Side-chain substitutions in a nanobody directed at a bacterial YlxR domain-containing protein

The site on this bacterial YlxR domain-containing protein posed a problem of mixed chemistry. Its largely helical surface set methionine, leucine and cysteine among polar and basic side chains, so a binder had to cover nonpolar patches while accommodating neighbours that would otherwise be solvated. Nothing was assayed; all structures and effects on binding were predicted by a model.

Target sequence: MALPNWYRRCIGCGEGRDKRKMLRIVKNKGQAPELDLQQKKPGRGAYVCPNSQCVMLARKKRGLERSFRCSVDDQIYEKLIQQVSAVENRKS

Starting nanobody (VHH) sequence: QVQLQESGGGLVQPGGSLRLSCAASGSTFIPDVMGWYRQDPGKGRELVALISDDGETLYAGSVKGRFTISRDNAKNTVYLEMSSLKPEDTAVYYCNALLFAPGSGYERFWGQGTQVTVSS

The two are predicted to dock like this:
Amino acid sequence: MALPNWYRRCIGCGEGRDKRKMLRIVKNKGQAPELDLQQKKPGRGAYVCPNSQCVMLARKKRGLERSFRCSVDDQIYEKLIQQVSAVENRKS
Amino acid sequence: QVQLQESGGGLVQPGGSLRLSCAASGSTFIPDVMGWYRQDPGKGRELVALISDDGETLYAGSVKGRFTISRDNAKNTVYLEMSSLKPEDTAVYYCNALLFAPGSGYERFWGQGTQVTVSS
Repeated sequence: MALPNWYRRCIGCGEGRDKRKMLRIVKNKGQAPELDLQQKKPGRGAYVCPNSQCVMLARKKRGLERSFRCSVDDQIYEKLIQQVSAVENRKS
Repeated sequence: QVQLQESGGGLVQPGGSLRLSCAASGSTFIPDVMGWYRQDPGKGRELVALISDDGETLYAGSVKGRFTISRDNAKNTVYLEMSSLKPEDTAVYYCNALLFAPGSGYERFWGQGTQVTVSS
């Protein structure tokens, strides 16, 4: 069984789903990780479910550090929390 | 299995205070994240506050400075101290927990909700 190209696992809860229904963080060599809302930036991607629980879990587990295999500034987790609070509403 | 039981809701006048409690039972493991969401009839669920097992907190902007979330890991219970209550805080408040279960991974649990009504 081959997994589809669009399949990704959440760095918080580990659940797999369509990457287009997740928040993407992109990492390029020599650059800090950044939030990629349009999912169009080149680079290595990490994905998290768009809810506050999964972002908090990813921060606790250092999911971005594990995915990118480098140290990660806490500011990106803070940006993720702010982003999911803005989209976490009636339809989530 | 895991069950969440909310308590502490009720009717209160504007400017009043309430304390919500939510006890988790049916598991020997401490939830990694617990918290509160709220919902008006016919609308979606809105984040209120979250707290991790090591005490890190997150608040919605609309409640920051008025609500305080805390937890007692020994009792497996989360609390929401609500003060300076406004009519717009009227909602059903739901307890939520994110728990790692060996063999199953992370699972979400919801309480059945407790009504908070703020009106004169």

Residues were numbered sequentially along each chain, without an antibody numbering scheme. At the start, the binder's Val33, Leu50, Leu58, Leu98 and Tyr106 lay against a patch around the target's Met56 and Leu57. Its Tyr37 and Asn96 hydrogen-bonded to the target's Gln53, while its Asp32, Asp53 and Glu56 formed salt bridges with the target's Lys60 or Arg59. Each trial altered the binder and was compared with the best design so far, called the template.

1. Introduced into the starting design, phenylalanine in place of Leu58 (CDR2) and isoleucine in place of Tyr106 (CDR3) produced a loss in predicted binding. Leu58 had rested on the target's Met56 and Ile81, and Tyr106 on its Cys13 and Leu57. The variant could not be positioned reliably, so neither the new contacts nor the responsible substitution could be identified. The template was kept.

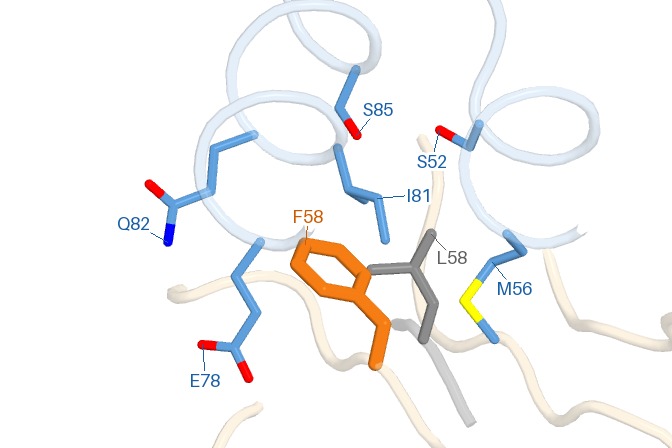
Phenylalanine in place of Leu58 near the target's Met56 and Ile81, with the old side chain gray, the new one orange and target residues blue. Only one of the repeated predictions is pictured each time, with dashes for its possible hydrogen bonds; the discussion ignores those that don't recur across predictions.

2. With isoleucine in place of Leu50, arginine in place of Ser52 and tyrosine in place of Leu58, all in CDR2, the target was predicted to be engaged worse than by the template. Leu50 had covered the target's Ser52, Gln53 and Met56, and the binder's own Ser52 had grazed that methionine. Again no dependable placement emerged. Crowding or repulsion of arginine near a basic surface was one possible cause, but none was isolated, and all three were discarded.

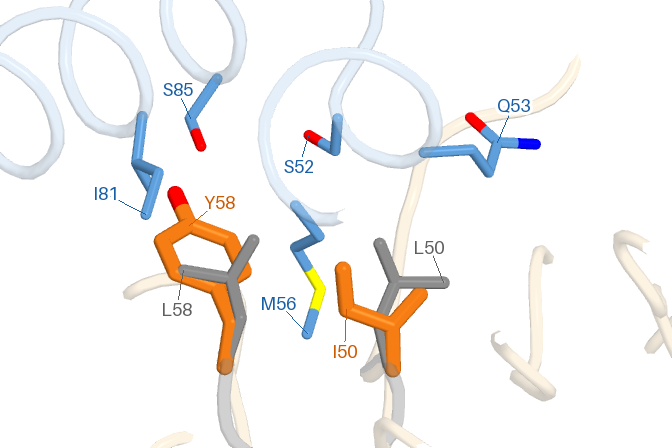
Tyrosine in place of Leu58 and isoleucine in place of Leu50, laid onto the earlier design's pose near the target's Gln53, Met56 and Ile81.

3. The variant with threonine in place of Leu58 was expected to keep roughly the affinity of the template. The shorter, more polar side chain still met the target's Ile81 but no longer reached its Met56, suggesting that this methionine contact was dispensable at position 58. Leucine was retained.

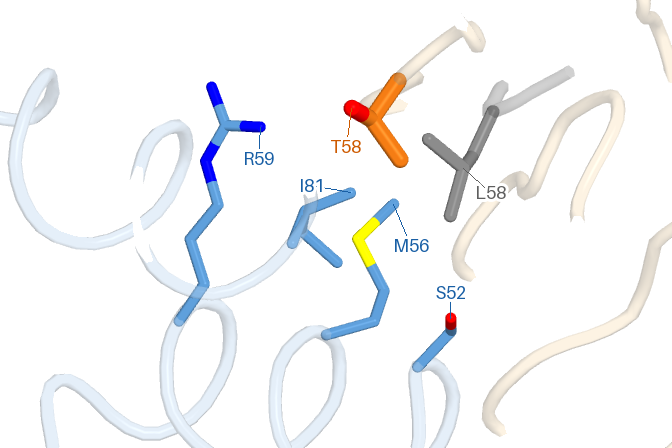
Threonine in place of Leu58, with the target's Met56 and Ile81.

4. After tyrosine was put in place of Leu58 and phenylalanine in place of Leu98 (CDR3), the modelled interface was plausibly more stable. Tyr58 lay against the target's Ile81 and Gln82, having given up Met56. Phe98 kept leucine's contacts with the target's Gln53 and Leu57 and added Cys54, while the binder's framework Leu47 reached the target's Ser85. The broad rings may have covered the helices more fully, although their contributions could not be separated. This variant became the template.

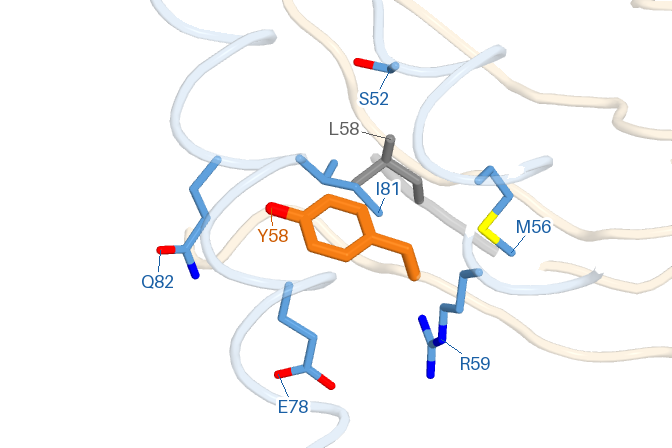
Tyrosine in place of Leu58, with the target's Met56, Ile81 and Gln82.

5. Introduced into this template, threonine in place of the binder's Ser52 produced a gain in predicted binding. Serine had only brushed the target's Met56, whereas threonine rested against its Lys60, perhaps because the added methyl group suited the lysine's hydrocarbon stem. Elsewhere, the binder's Glu56 gained a salt bridge to the target's Arg62, and its Arg108 a hydrogen bond to the target's Gln53. Thr52 was carried forward.

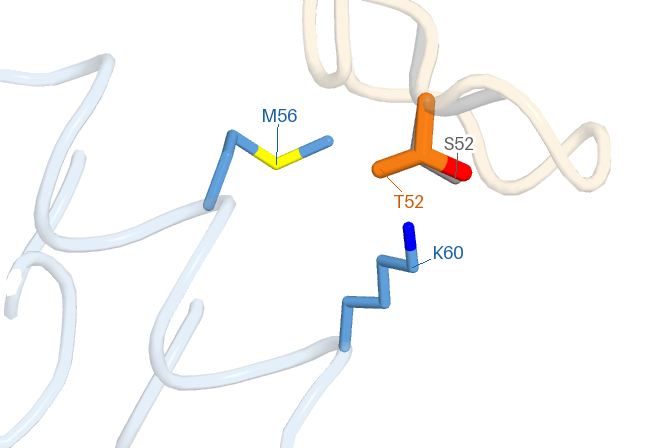
Threonine in place of the binder's Ser52, with the target's Met56 and Lys60.

6. With isoleucine in place of Asp53 (CDR2), predicted engagement of the target was worse. Aspartate had formed a salt bridge with the target's Lys60, which isoleucine scarcely reached. A hydrocarbon side chain apparently could not make up for the lost charge pair, and aspartate stayed.

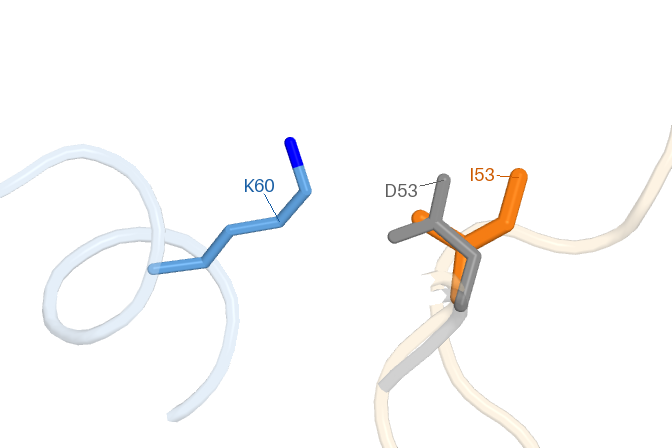
Isoleucine in place of Asp53, with the target's Lys60.

7. The variant with aspartate in place of Asn96 (CDR3) was predicted to have about the same affinity as the template. Both side chains hydrogen-bonded to the target's Gln53, consistent with either offering an oxygen to its amide. The binder's Val33 gained contact with the target's Leu57, while the Glu56 and Arg108 interactions acquired in trial 5 disappeared. Asparagine was kept.

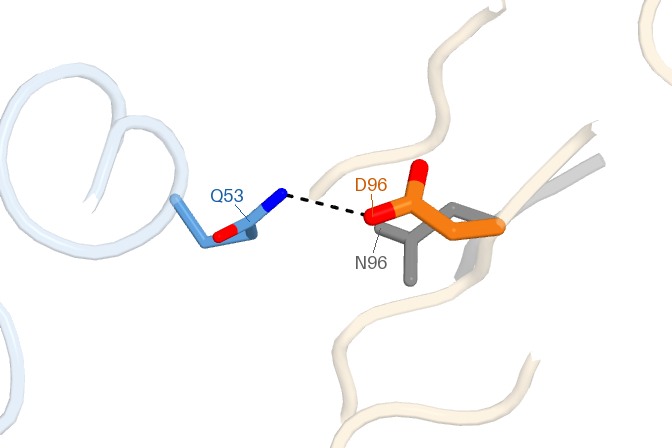
Aspartate in place of Asn96, with the target's Gln53.

8. The computed interface after asparagine was put in place of Arg108 (CDR3) was plausibly more stable. Arginine had lain against the target's Gln53 and hydrogen-bonded to it, whereas asparagine made only marginal contact. The contacts therefore did not explain the gain, though removing a flexible cation from beside a basic target may have helped. Asn108 entered the template.

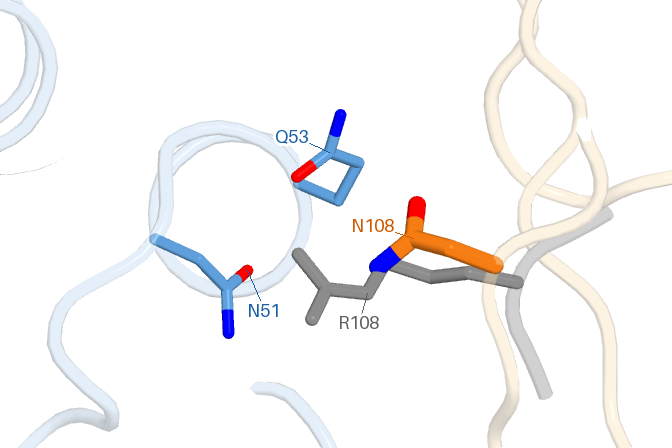
Asparagine in place of Arg108, with the target's Asn51 and Gln53.

9. Introduced into the template, proline in place of Tyr106 produced a large loss in predicted binding. Tyrosine had covered the target's Cys13 and Leu57, and its backbone had hydrogen-bonded to the target's Glu15. Proline merely rested on Glu15. In this template, the loss of both ring packing and hydrogen bond probably went uncompensated, and tyrosine remained.

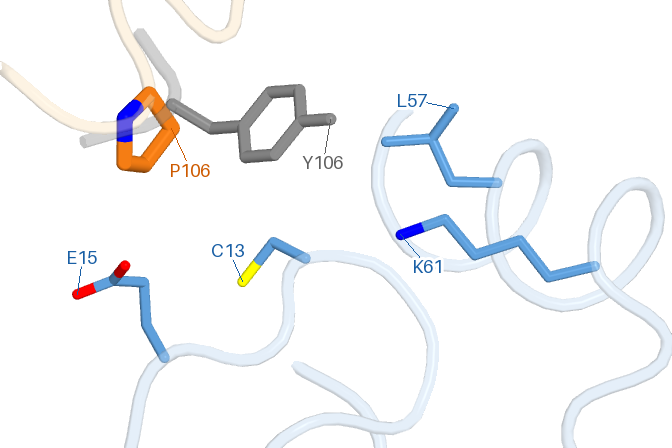
Proline in place of Tyr106, with the target's Cys13, Glu15 and Leu57.

10. With threonine in place of Val33 (CDR1), the target was predicted to be engaged far worse. Valine had sat against the target's Met56 and Leu57; threonine only skimmed Met56, and the binder's Phe98 lost contact with the target's Cys54. As the two side chains are similar in shape, the likely cost was a hydroxyl group placed in a nonpolar environment. Valine was retained.

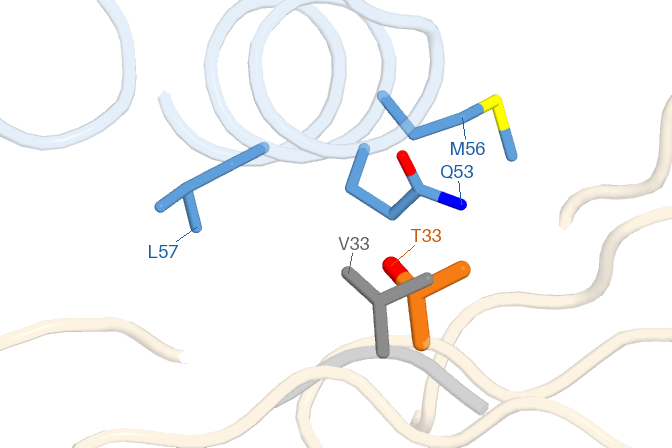
Threonine in place of Val33, with the target's Gln53, Met56 and Leu57.

11. The variant with glutamine in place of Glu107 (CDR3) was expected to keep approximately the template's affinity. Neither side chain made sustained contact with the target, so this charge appeared to matter little. The template was unchanged.

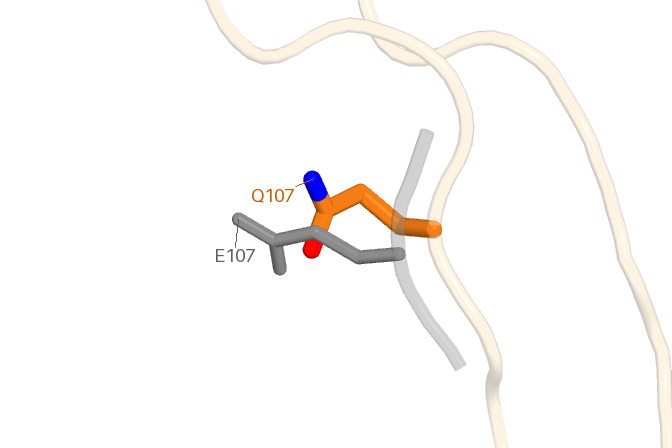
Glutamine in place of Glu107, with no target residue close enough to be drawn.

12. After histidine was put in place of Phe98, the modelled interface was much less stable. Phenylalanine had spanned the target's Gln53, Cys54 and Leu57, but histidine kept only Gln53. The smaller, polar ring presumably suited the cysteine and leucine poorly, and a salt bridge gained between the binder's Asp32 and the target's Lys60 did not compensate. Phe98 stayed.

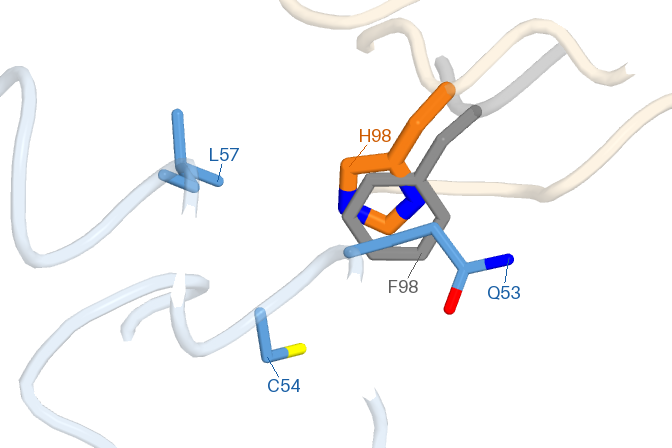
Histidine in place of Phe98, with the target's Gln53, Cys54 and Leu57.

13. Introduced into the template, arginine in place of Phe98 produced a large loss in predicted binding. No reliable arrangement of the complex was obtained, so arginine's contacts were unknown. Together with the histidine result, this suggested that the patch around the target's Cys54 and Leu57 called for a hydrophobic partner. Phenylalanine was again kept.

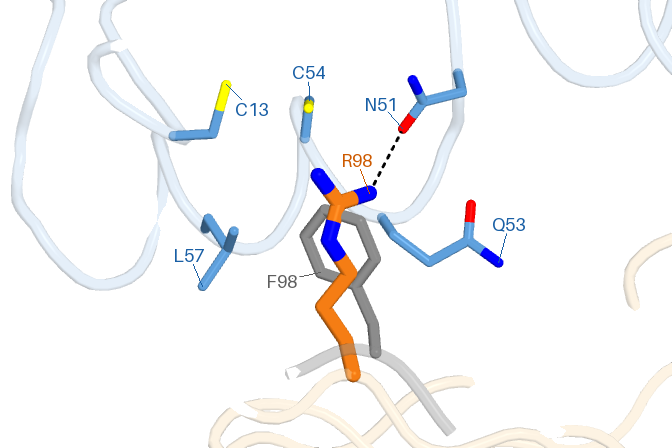
Arginine in place of Phe98, with the target's Gln53, Cys54 and Leu57.

14. With isoleucine in place of Glu56 (CDR2), glutamine in place of Leu99 and valine in place of Phe100 (both CDR3), predicted engagement of the target was better. Glu56 had by then been only loosely in contact, whereas Ile56 lay against the target's Arg59 and Lys60, presumably along their aliphatic stems. Val100 reached the target's Cys13, unlike phenylalanine, and position 99 stayed clear of the interface. The binder's Tyr106 moved from the target's Cys13 to its Cys49 and hydrogen-bonded to its Asn51. The binder's Val33 exchanged the target's Met56 for Gln53, and its Asp32 left the target's Leu57. No single substitution could be credited, and all three entered the template.

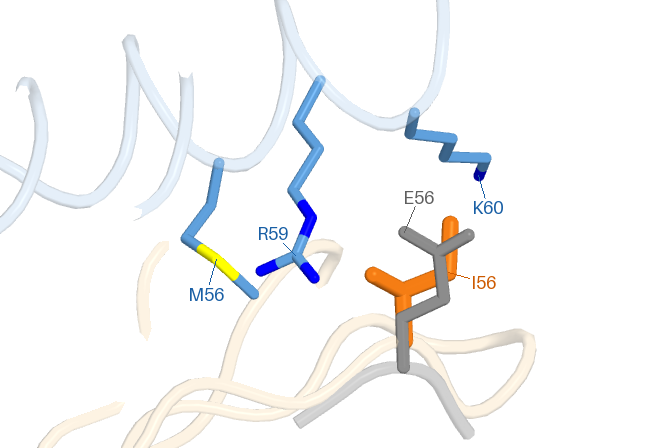
Isoleucine in place of Glu56, with the target's Met56, Arg59 and Lys60.

15. The variant with glutamine in place of Asp54 (CDR2) was predicted to lose affinity. Aspartate had rested against the target's Lys60, which glutamine hardly contacted. The binder's framework Lys64 also lost a salt bridge with the target's Glu78, and its Tyr106 slipped from the target's Cys49 back to Cys13. A short acidic side chain may have been the better neighbour for Lys60, and Asp54 was kept.

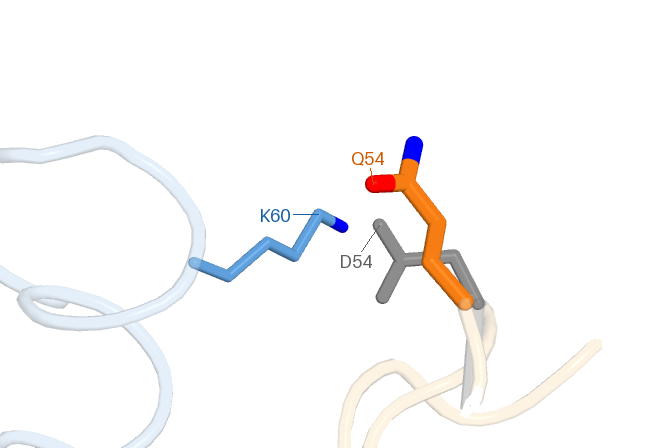
Glutamine in place of Asp54, with the target's Lys60.

16. The computed interface after phenylalanine was put in place of Ile51 (CDR2) was plausibly less stable. Both residues only grazed the target's Met56, so the contacts offered no explanation. This position usually faces the nanobody core, where a larger ring might have disturbed the loop. Isoleucine remained.

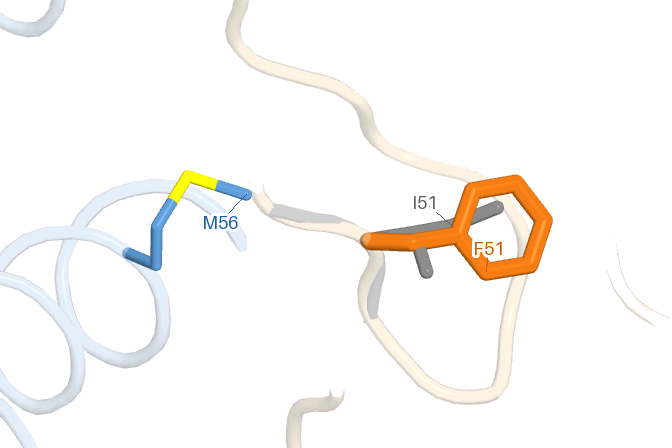
Phenylalanine in place of Ile51, with the target's Met56.

17. Introduced together, serine in place of Phe29 (CDR1), isoleucine in place of Ala101 (CDR3) and proline in place of Tyr106 produced essentially no net change in predicted binding. Positions 29 and 101 made no lasting target contact before or after. Tyrosine had touched the target's Cys49 and Cys54 and hydrogen-bonded to its Asn51; proline instead met its Cys13 and Glu15. The binder's Val33 returned from the target's Gln53 to Met56. The contrast with trial 9 suggested that tolerance of proline depended on the surrounding sequence. The template was retained.

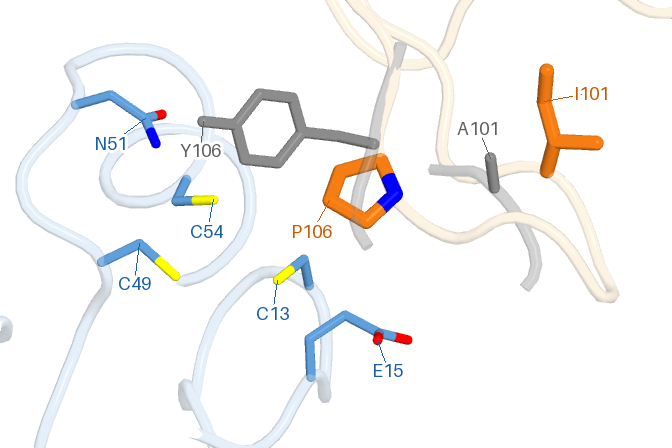
Proline in place of Tyr106 and isoleucine in place of Ala101, with the target's Cys13, Glu15, Cys49, Asn51 and Cys54.

The best design was therefore the variant from trial 14, carrying Thr52, Ile56, Tyr58, Phe98, Gln99, Val100 and Asn108. It was predicted to bind far better than the starting design, and its interface was modelled with confidence.

Final sequence: QVQLQESGGGLVQPGGSLRLSCAASGSTFIPDVMGWYRQDPGKGRELVALITDDGITYYAGSVKGRFTISRDNAKNTVYLEMSSLKPEDTAVYYCNAFQVAPGSGYENFWGQGTQVTVSS

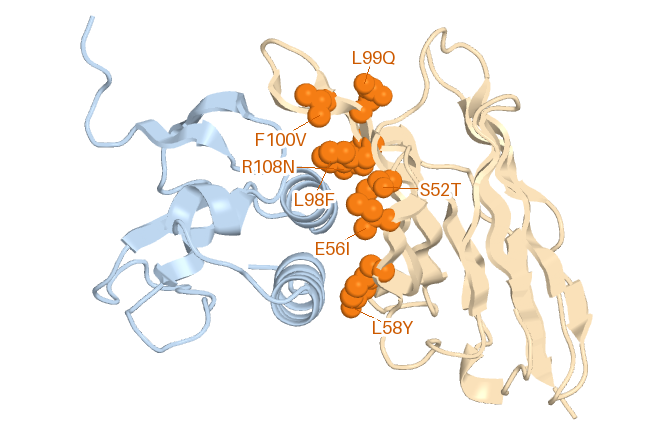
The final complex, with the target pale blue, the binder pale orange and side chains that differ from the start as orange spheres.

For this target, the predictions favored a hydrophobic centre, with the binder's Val33 and Phe98 over the target's Gln53, Cys54 and Leu57, and its Leu50 and Thr52 against the target's Met56. The binder's Tyr37 and Asn96 supplied hydrogen bonds to the target's Gln53, with aspartate tolerated at 96. Beside the target's Lys60, aspartate was favored at binder positions 53 and 54, and a short, neutral side chain was preferred to arginine at 108. The binder's Ile56 on the target's Arg59 and Lys60, Tyr58 on its Met56, Glu78 and Ile81, and Val100 on its Cys13 extended the interface, although each was favored only in combination. Tyrosine was the safer choice at 106, where proline depended on context. The predictions argued most clearly against polar or charged side chains at binder positions 33 and 98, and also against removing the acids at 53 and 54 or placing a bulky ring at 51.